Editing a minibinder against a DUF3293 domain-containing protein

The target, a DUF3293 domain-containing protein from Verrucomicrobiales, or possibly one domain of it, has this sequence: MKEEYHKTLFTIDLERTSFPNHFFIITAHNPFGEIVPDEKNDKNNTLLLEAIQASKWNHFPVTSQCEDHAEAGFGVKCSRVEAITLGKQFRQNAIYEICDDQVVLVDCQEIEADEMVAKWSELLAPTS

The starting design is an 84-residue minibinder: GFSQRERLEIFEAMLEARIRAFAENPEEYAREGFFRQQKRGVEADEKYVAKFTDVSPENQGLFERVRALQAELVAVFEAIAAAR

The predicted pose of the binder on its target:
Amino acid sequence: MKEEYHKTLFTIDLERTSFPNHFFIITAHNPFGEIVPDEKNDKNNTLLLEAIQASKWNHFPVTSQCEDHAEAGFGVKCSRVEAITLGKQFRQNAIYEICDDQVVLVDCQEIEADEMVAKWSELLAPTS
Amino acid sequence: GFSQRERLEIFEAMLEARIRAFAENPEEYAREGFFRQQKRGVEADEKYVAKFTDVSPENQGLFERVRALQAELVAVFEAIAAAR
Repeated sequence: MKEEYHKTLFTIDLERTSFPNHFFIITAHNPFGEIVPDEKNDKNNTLLLEAIQASKWNHFPVTSQCEDHAEAGFGVKCSRVEAITLGKQFRQNAIYEICDDQVVLVDCQEIEADEMVAKWSELLAPTS
Repeated sequence: GFSQRERLEIFEAMLEARIRAFAENPEEYAREGFFRQQKRGVEADEKYVAKFTDVSPENQGLFERVRALQAELVAVFEAIAAAR
């Protein structure tokens, strides 16, 4: 059976980063879920960071860890419409919305309803 | 960034939530993909607790509670590992 219940861990440096009570986690890694070379992932994330900075949204680094693989990405303080727009632009199937202690998976194609994933406290893995 | 007290409070809440999740759903967390991912998380938690080397006096009680929770998390996770 497919491991659709895999719970991603999100790593944030709590000494250098403060996260608000509402934000989105977005990556440009592996567009449409396709595994691509690390150099392409780095380039795509650089472009994502540039788009975030051009819009002047508050943001911070977030690493998403699933099994033995990590995806570098960003927590971004922006509206839901803005976050979905970024996800579409960078060819992501979904993004995460964190609101207080809830983590919701948001479909970037806007076809499927939001999916409650877990509590943020269950998935946060702090590092320095 | 977060203050020392805020980091300890966040970590306390995180440990309590994770302990509860493991205790309530041990078979789910024993599944291969979840287990390996959570093992990585528990190891990261151990490293993070070890970094609190200069805890202020007013935060010592909270820090001792965080250390106790971290030890409890390890014990709960090892019980899952043993049952696999």

The site on the target includes helix residues Glu3, Lys7, Ser121 and Glu122, strand residues Leu9, Gln65, Cys66 and Leu124 to Pro126, and loops carrying Leu14, Glu15, Phe19, Glu67, Asp68, Thr127 and Ser128. The binder meets it mainly with its first and third helices. All structures and binding effects here are computed estimates that only experiments could confirm. Each trial edits the current lead, meaning the best design so far, and is compared with it.

Could Arg36Lys cost the binder some of its predicted grip? Yes, the modelled grip loosens. Arg36, in the binder's third helix, only grazes the target's Glu67, yet the lysine variant has no reliable placement on the target. The positive charge is preserved, and so faint a contact does not explain the loss.

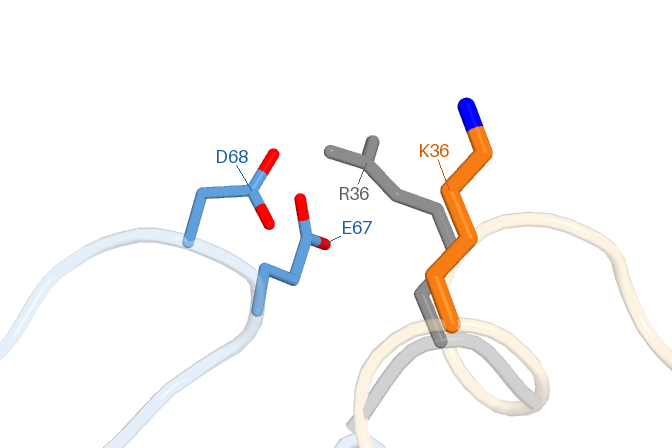
Arg36Lys overlaid on the earlier pose near target Glu67 and Asp68, with the old side chain gray, the new one orange and the target's residues blue. Dashes in these pictures mark polar contacts in a single prediction; the description keeps to bonds found in a majority of the models.

What is the binding outcome of Arg7Leu with Arg31Glu? A predicted reduction. Arg7, in the first helix, rests against the target's Leu14 and forms a salt bridge with Glu15, while Arg31, in a loop, pairs with target Glu3. Leucine has no charge and glutamate would repel Glu3. The variant's position becomes uncertain, and either edit could be responsible.

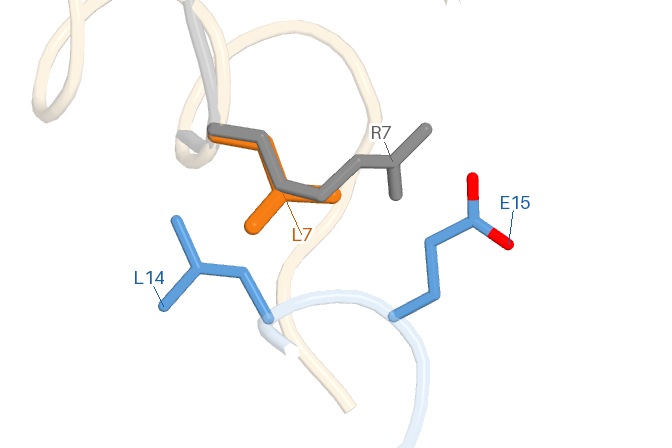
Arg7Leu overlaid on the earlier pose, with target Leu14 and Glu15.

Does Arg18Lys make the binder stick better in the model? No, predicted binding gets worse. From the first helix, Arg18 hydrogen-bonds to the backbone of target Leu124. No dependable arrangement emerges with lysine, which suggests that arginine's reach and flat, hydrogen-bonding tip matter beyond its charge.

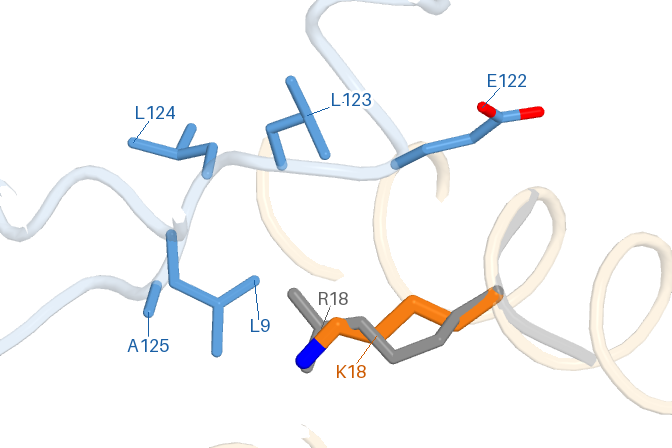
Arg18Lys overlaid on the earlier pose, with target Leu9 and Glu122 to Ala125.

True or false: the Arg40Glu variant would outperform the current lead. False, it is predicted to underperform. Arg40, in the third helix, hydrogen-bonds to the backbone of target Glu67 and forms a salt bridge with Asp68. The variant cannot be placed with confidence, plausibly because glutamate brings negative charge to an already acidic loop.

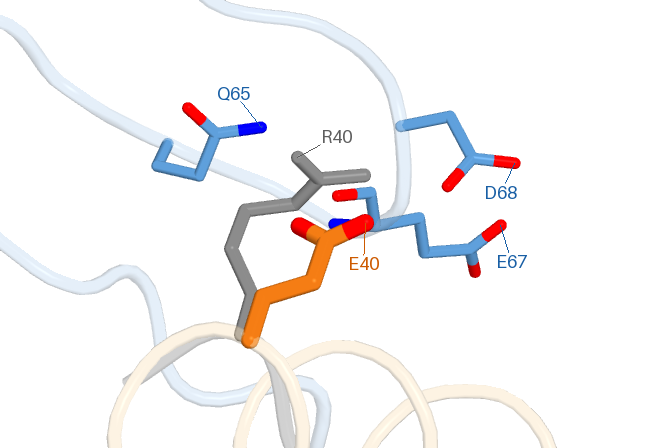
Arg40Glu overlaid on the earlier pose, with target Gln65, Glu67 and Asp68.

What is the net effect of Gly1Met? A net loss in computed binding. Gly1, at the binder's tip, makes a backbone hydrogen bond to target Ser18, and with methionine the complex is no longer well defined. Methionine has the same backbone groups, so that contact offers no clear explanation.

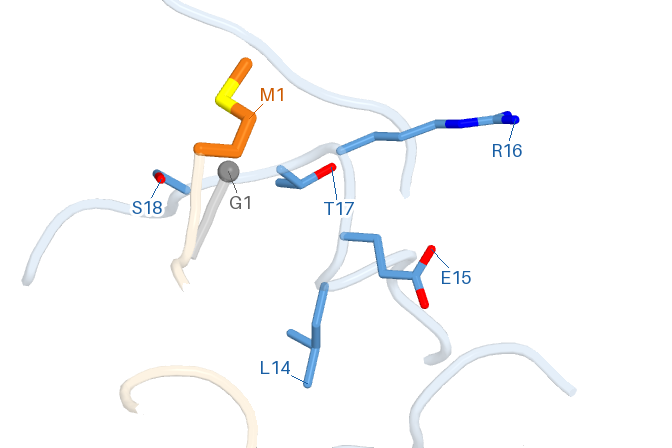
Gly1Met beside target Leu14 to Ser18.

Could Met14Asn with Phe34Ile weaken the predicted hold? Yes, the hold is expected to loosen. Met14, in the first helix, lies against target Leu124 and Pro126, and Phe34, in the third, against His6 and Lys7. The variant finds no convincing fit. Polar asparagine and smaller, branched isoleucine could each spoil the packing, and their effects cannot be separated.

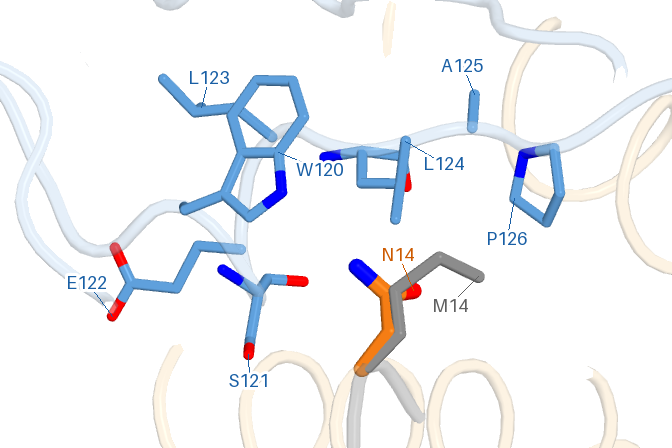
Met14Asn overlaid on the earlier pose, with target Trp120 to Pro126.

What does Gln37Met do to binding? No meaningful shift is predicted. Gln37, in the third helix, hydrogen-bonds to the backbone of target Lys7 and Gln65 and packs against Lys7 and Leu9. Methionine gives up the bonds but keeps the packing, so a nonpolar chain of similar length apparently serves about as well. The current lead keeps glutamine.

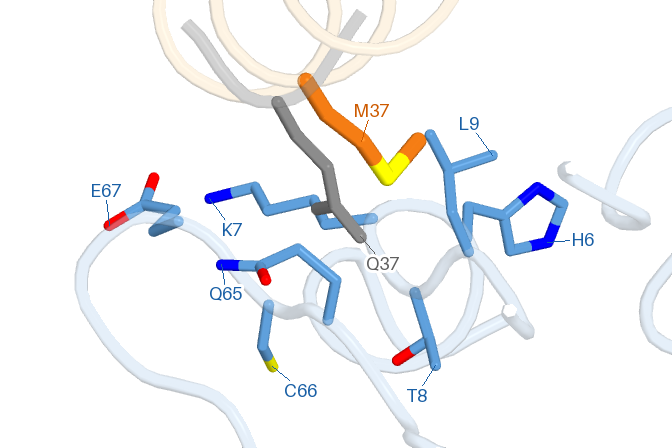
Gln37Met among target His6 to Leu9 and Gln65 to Glu67.

Do Tyr48Ile and Lys51Leu together help the binder stick? No, modelled binding worsens. Further along the third helix, Tyr48 covers target Pro126 and Thr127, while Lys51 hydrogen-bonds to Ser128. The edits remove a broad ring and a polar tip, and the variant lacks a trustworthy placement. Either loss might account for it.

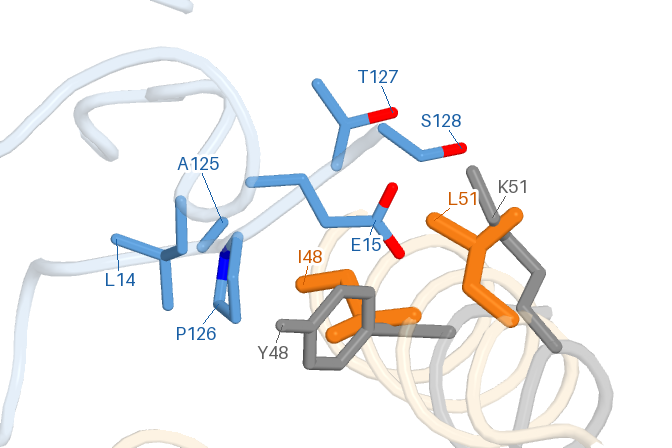
Tyr48Ile and Lys51Leu overlaid on the earlier pose, with target Leu14, Glu15 and Ala125 to Ser128.

True or false: the Gly41Leu variant would beat the current lead. True, it is predicted to do better. Gly41, in the third helix, hardly reaches target Leu9, whereas leucine nestles against both Leu9 and Ala125. It probably fills a hydrophobic gap, and leucine also favors a helix more than glycine does. Although a few contacts elsewhere lapse, including binder Ala17 against target Ser121, the edit is carried forward.

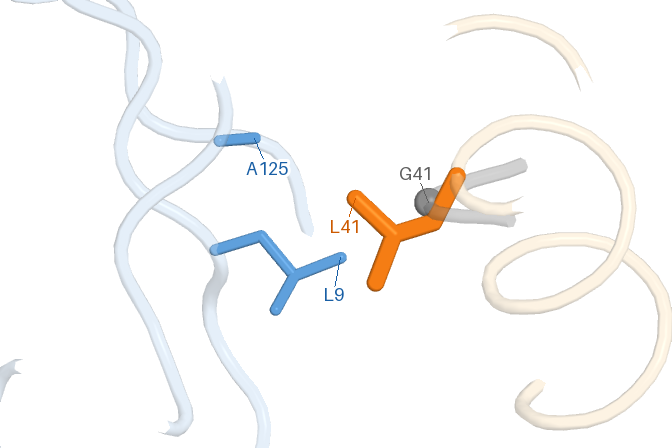
Gly41Leu beside target Leu9 and Ala125.

What is the net effect of Ile10Leu? A net gain in predicted binding. Ile10, in the first helix, only brushes target Leu14 and Leu124, while leucine packs against both and against Phe19. The two side chains are the same size, so leucine's branch point, farther from the backbone, likely suits this hydrophobic patch better. Binder Arg18 also gains a hydrogen bond to the backbone of target Ser121. Leu10 joins the current lead.

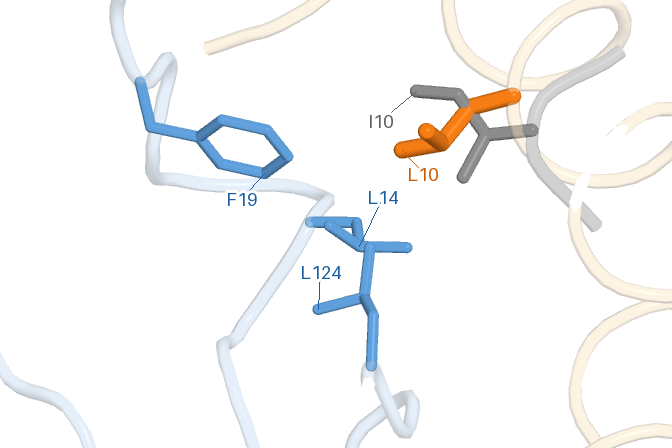
Ile10Leu beside target Leu14, Phe19 and Leu124.

Could Gln37Asn with Asp45Asn cost some predicted grip? Yes, the computed grip loosens. Gln37 now bonds to the backbone of target Lys7 and Glu67 and rests on Leu9, and the shorter asparagine keeps only the Lys7 bond. Position 45, in the same helix, scarcely meets target Pro126 before or after. Lost reach at 37 is a plausible cause, though neither edit is isolated.

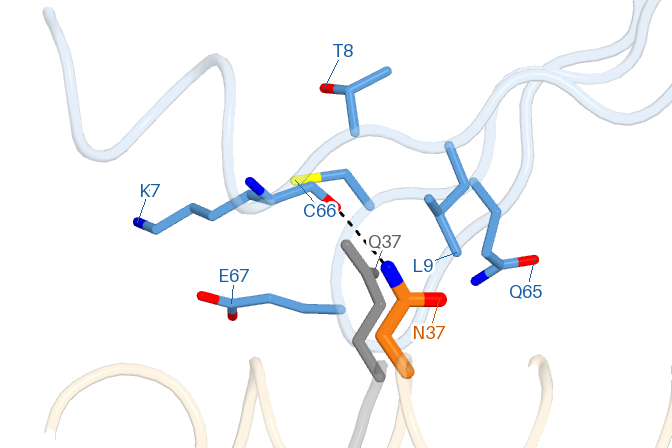
Gln37Asn among target Lys7 to Leu9 and Gln65 to Glu67.

What is the binding outcome of Ala21Lys? A predicted improvement. Ala21, in the first helix, makes only glancing contact with target Glu122, while lysine reaches its backbone with a hydrogen bond. A positive charge near this acidic residue may also help, although no salt bridge appears. The current lead takes on Lys21.

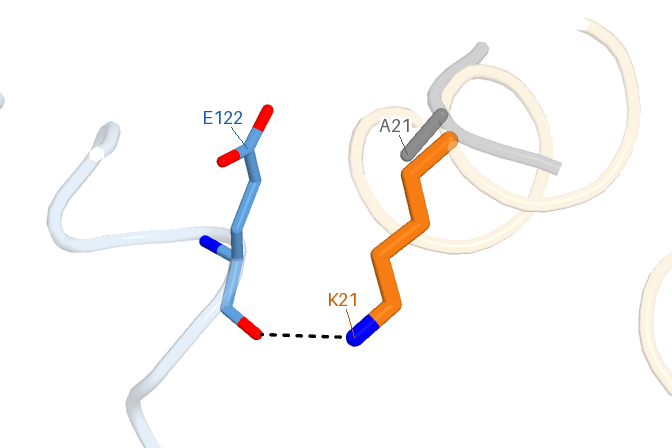
Ala21Lys beside target Glu122.

Do Phe2Ser and Gln37Glu make the binder stick better in the model? No, predicted binding is far worse. Phe2, in the opening loop, shares a backbone hydrogen bond with target Leu14 and packs against Leu14, Thr17, Ser18 and Phe19. Serine merely skims Thr17 and Ser18. Glu37 still packs against the target and bonds to the backbone of Glu67 instead of Gln65, but it sets a negative charge beside the acidic loop. Repulsion may contribute, though the loss cannot be assigned to one edit.

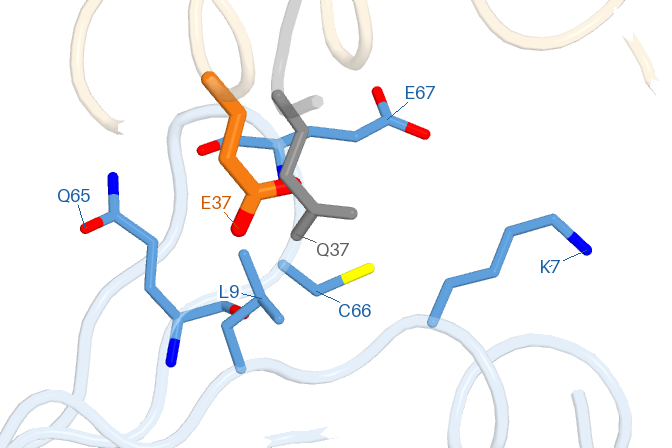
Gln37Glu among target Lys7, Leu9 and Gln65 to Glu67.

True or false: the Ala17Met variant would outperform the current lead. False, it is predicted to fall far behind. Ala17, in the first helix, sits against target Ser121 and Glu122, while methionine meets Lys119 and Glu122. Elsewhere, binder Arg36 loses a salt bridge it has acquired with target Asp68, and binder Gln37 loses its bond to target Gln65. The bulkier side chain may nudge the whole binder out of its seat.

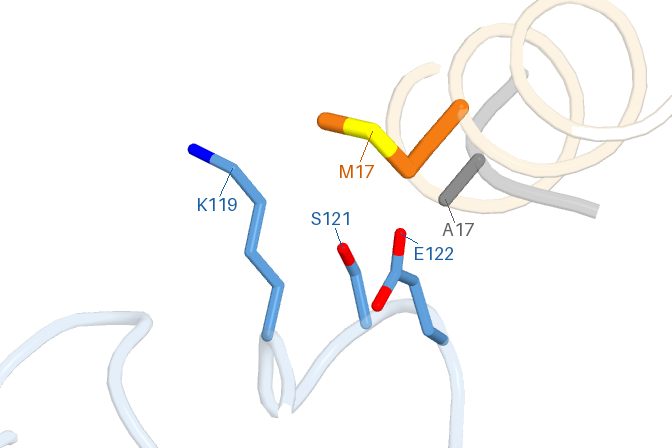
Ala17Met beside target Lys119, Ser121 and Glu122.

What is the net effect of Gly1Met with Phe2Asp? A net gain in modelled binding. Gly1 lightly touches target Leu14 to Ser18 and Phe2 packs there, but neither replacement keeps a steady contact. Binder Met14 now meets target Leu14 as binder Arg7 and Phe11 leave it, and binder Lys51 gains a salt bridge with target Glu15. Releasing the tip may let the helices settle differently, but the contacts leave the cause open, especially since Gly1Met alone lowered predicted binding in an earlier design. Both edits are kept.

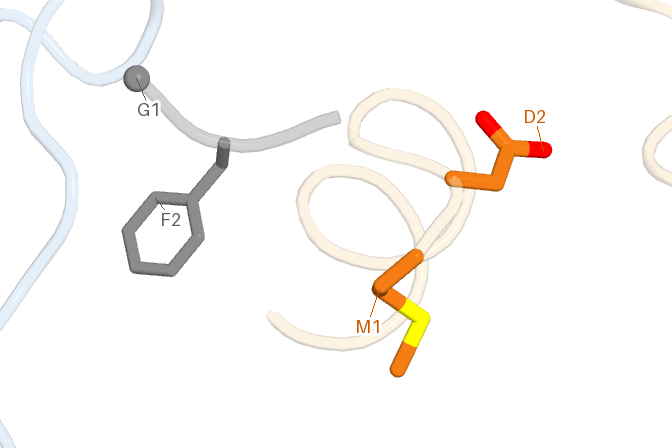
Phe2Asp and Gly1Met, with the old binder overlaid on the new pose and no target residue close enough to draw.

Could Phe34Lys with Arg36Lys weaken the predicted hold? Yes, the modelled hold loosens greatly. Phe34 now packs against target Lys7 and Glu67, and Arg36 pairs with Asp68. The variant has no reliable position. Losing the ring and putting a positive charge near Lys7 could both hurt, but Arg36Lys was unfavorable alone and may share the blame.

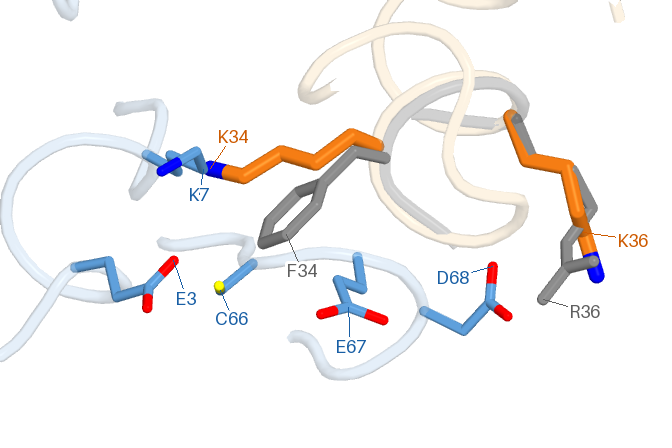
Phe34Lys and Arg36Lys overlaid on the earlier pose, with target Glu3, Lys7 and Cys66 to Asp68.

What does Leu41Glu do to binding? A large reduction is predicted. Leu41 lies against target Leu9 and Ala125, and with glutamate no credible complex emerges. Burying a charge against these nonpolar residues is probably costly, which agrees with leucine's advantage over glycine here.

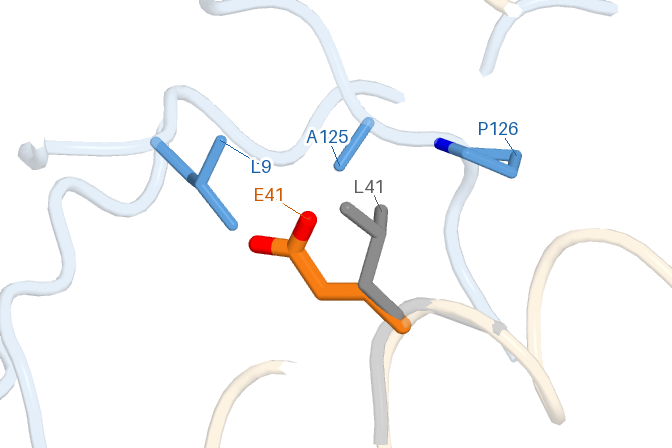
Leu41Glu overlaid on the earlier pose, with target Leu9, Ala125 and Pro126.

Does Phe34Arg help the binder stick? No, computed binding becomes far worse. Arginine could in principle pair with target Glu67, but it replaces the ring that packs against Glu67 and Lys7, and the binder's placement turns uncertain. This single edit suggests that the position needs a broad, uncharged surface to lie against those side chains.

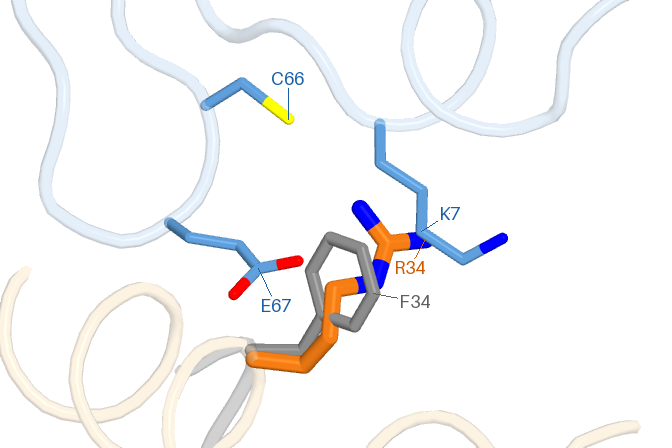
Phe34Arg overlaid on the earlier pose, with target Lys7, Cys66 and Glu67.

True or false: the variant with Phe34Glu and Tyr48Pro would beat the current lead. False, it is predicted to do far worse. The edits remove the ring at 34, against target Lys7 and Glu67, and the ring at 48, now against target Leu14 and Pro126. Proline may also kink the third helix. No convincing fit results, and either edit could be enough.

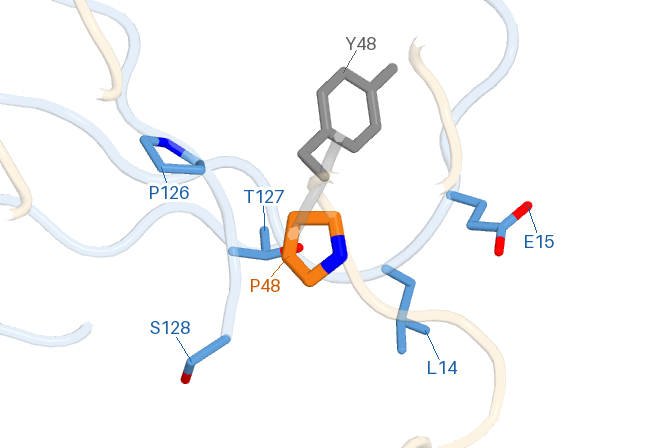
Tyr48Pro beside target Leu14, Glu15 and Pro126 to Ser128.

The best design overall carries Gly41Leu, Ile10Leu, Ala21Lys, Gly1Met and Phe2Asp. It is predicted to bind far better than the start, with a confidently modelled interface, and has this sequence: MDSQRERLELFEAMLEARIRKFAENPEEYAREGFFRQQKRLVEADEKYVAKFTDVSPENQGLFERVRALQAELVAVFEAIAAAR

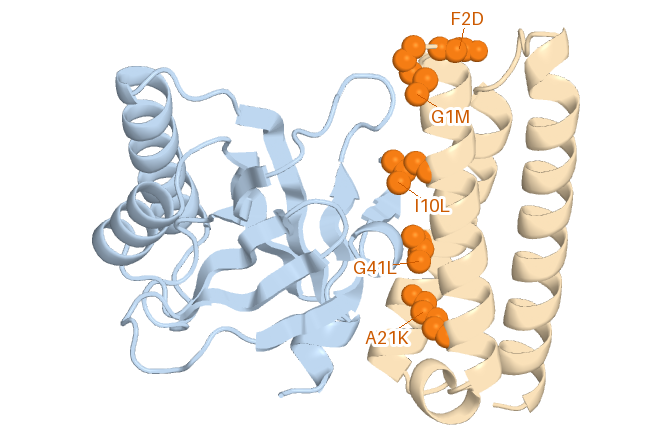
The whole final complex, with the target pale blue, the binder pale orange and the side chains that differ from the start as orange spheres.

For this target, the predictions favor hydrophobic packing flanked by well-placed positive charges. Binder Leu10 covers target Phe19 and Leu124, binder Leu41 covers Leu9 and Ala125, and Phe34 supplies a ring against target Lys7 and Glu67. Met14 and Tyr48 add packing around target Leu14 and the strand from Leu124 to Pro126, though neither is tested alone. Position 37 takes glutamine or methionine, and position 17 does better with small alanine than with methionine.

Among the binder's charged residues, the predictions favor arginine at 18 for the target's Leu124 backbone and at 36 and 40 for Asp68. Arg31 and Lys51 pair with target Glu3 and Glu15, with their individual worth untested. Lysine is preferred to alanine at 21, although its hydrogen bond is not evident in the final model, and the first two residues need not touch the target. The changes to avoid, on these predictions, are charge at 34 or 41, an acid at 40, extra bulk at 17, and lysine in place of arginine at 18 or 36.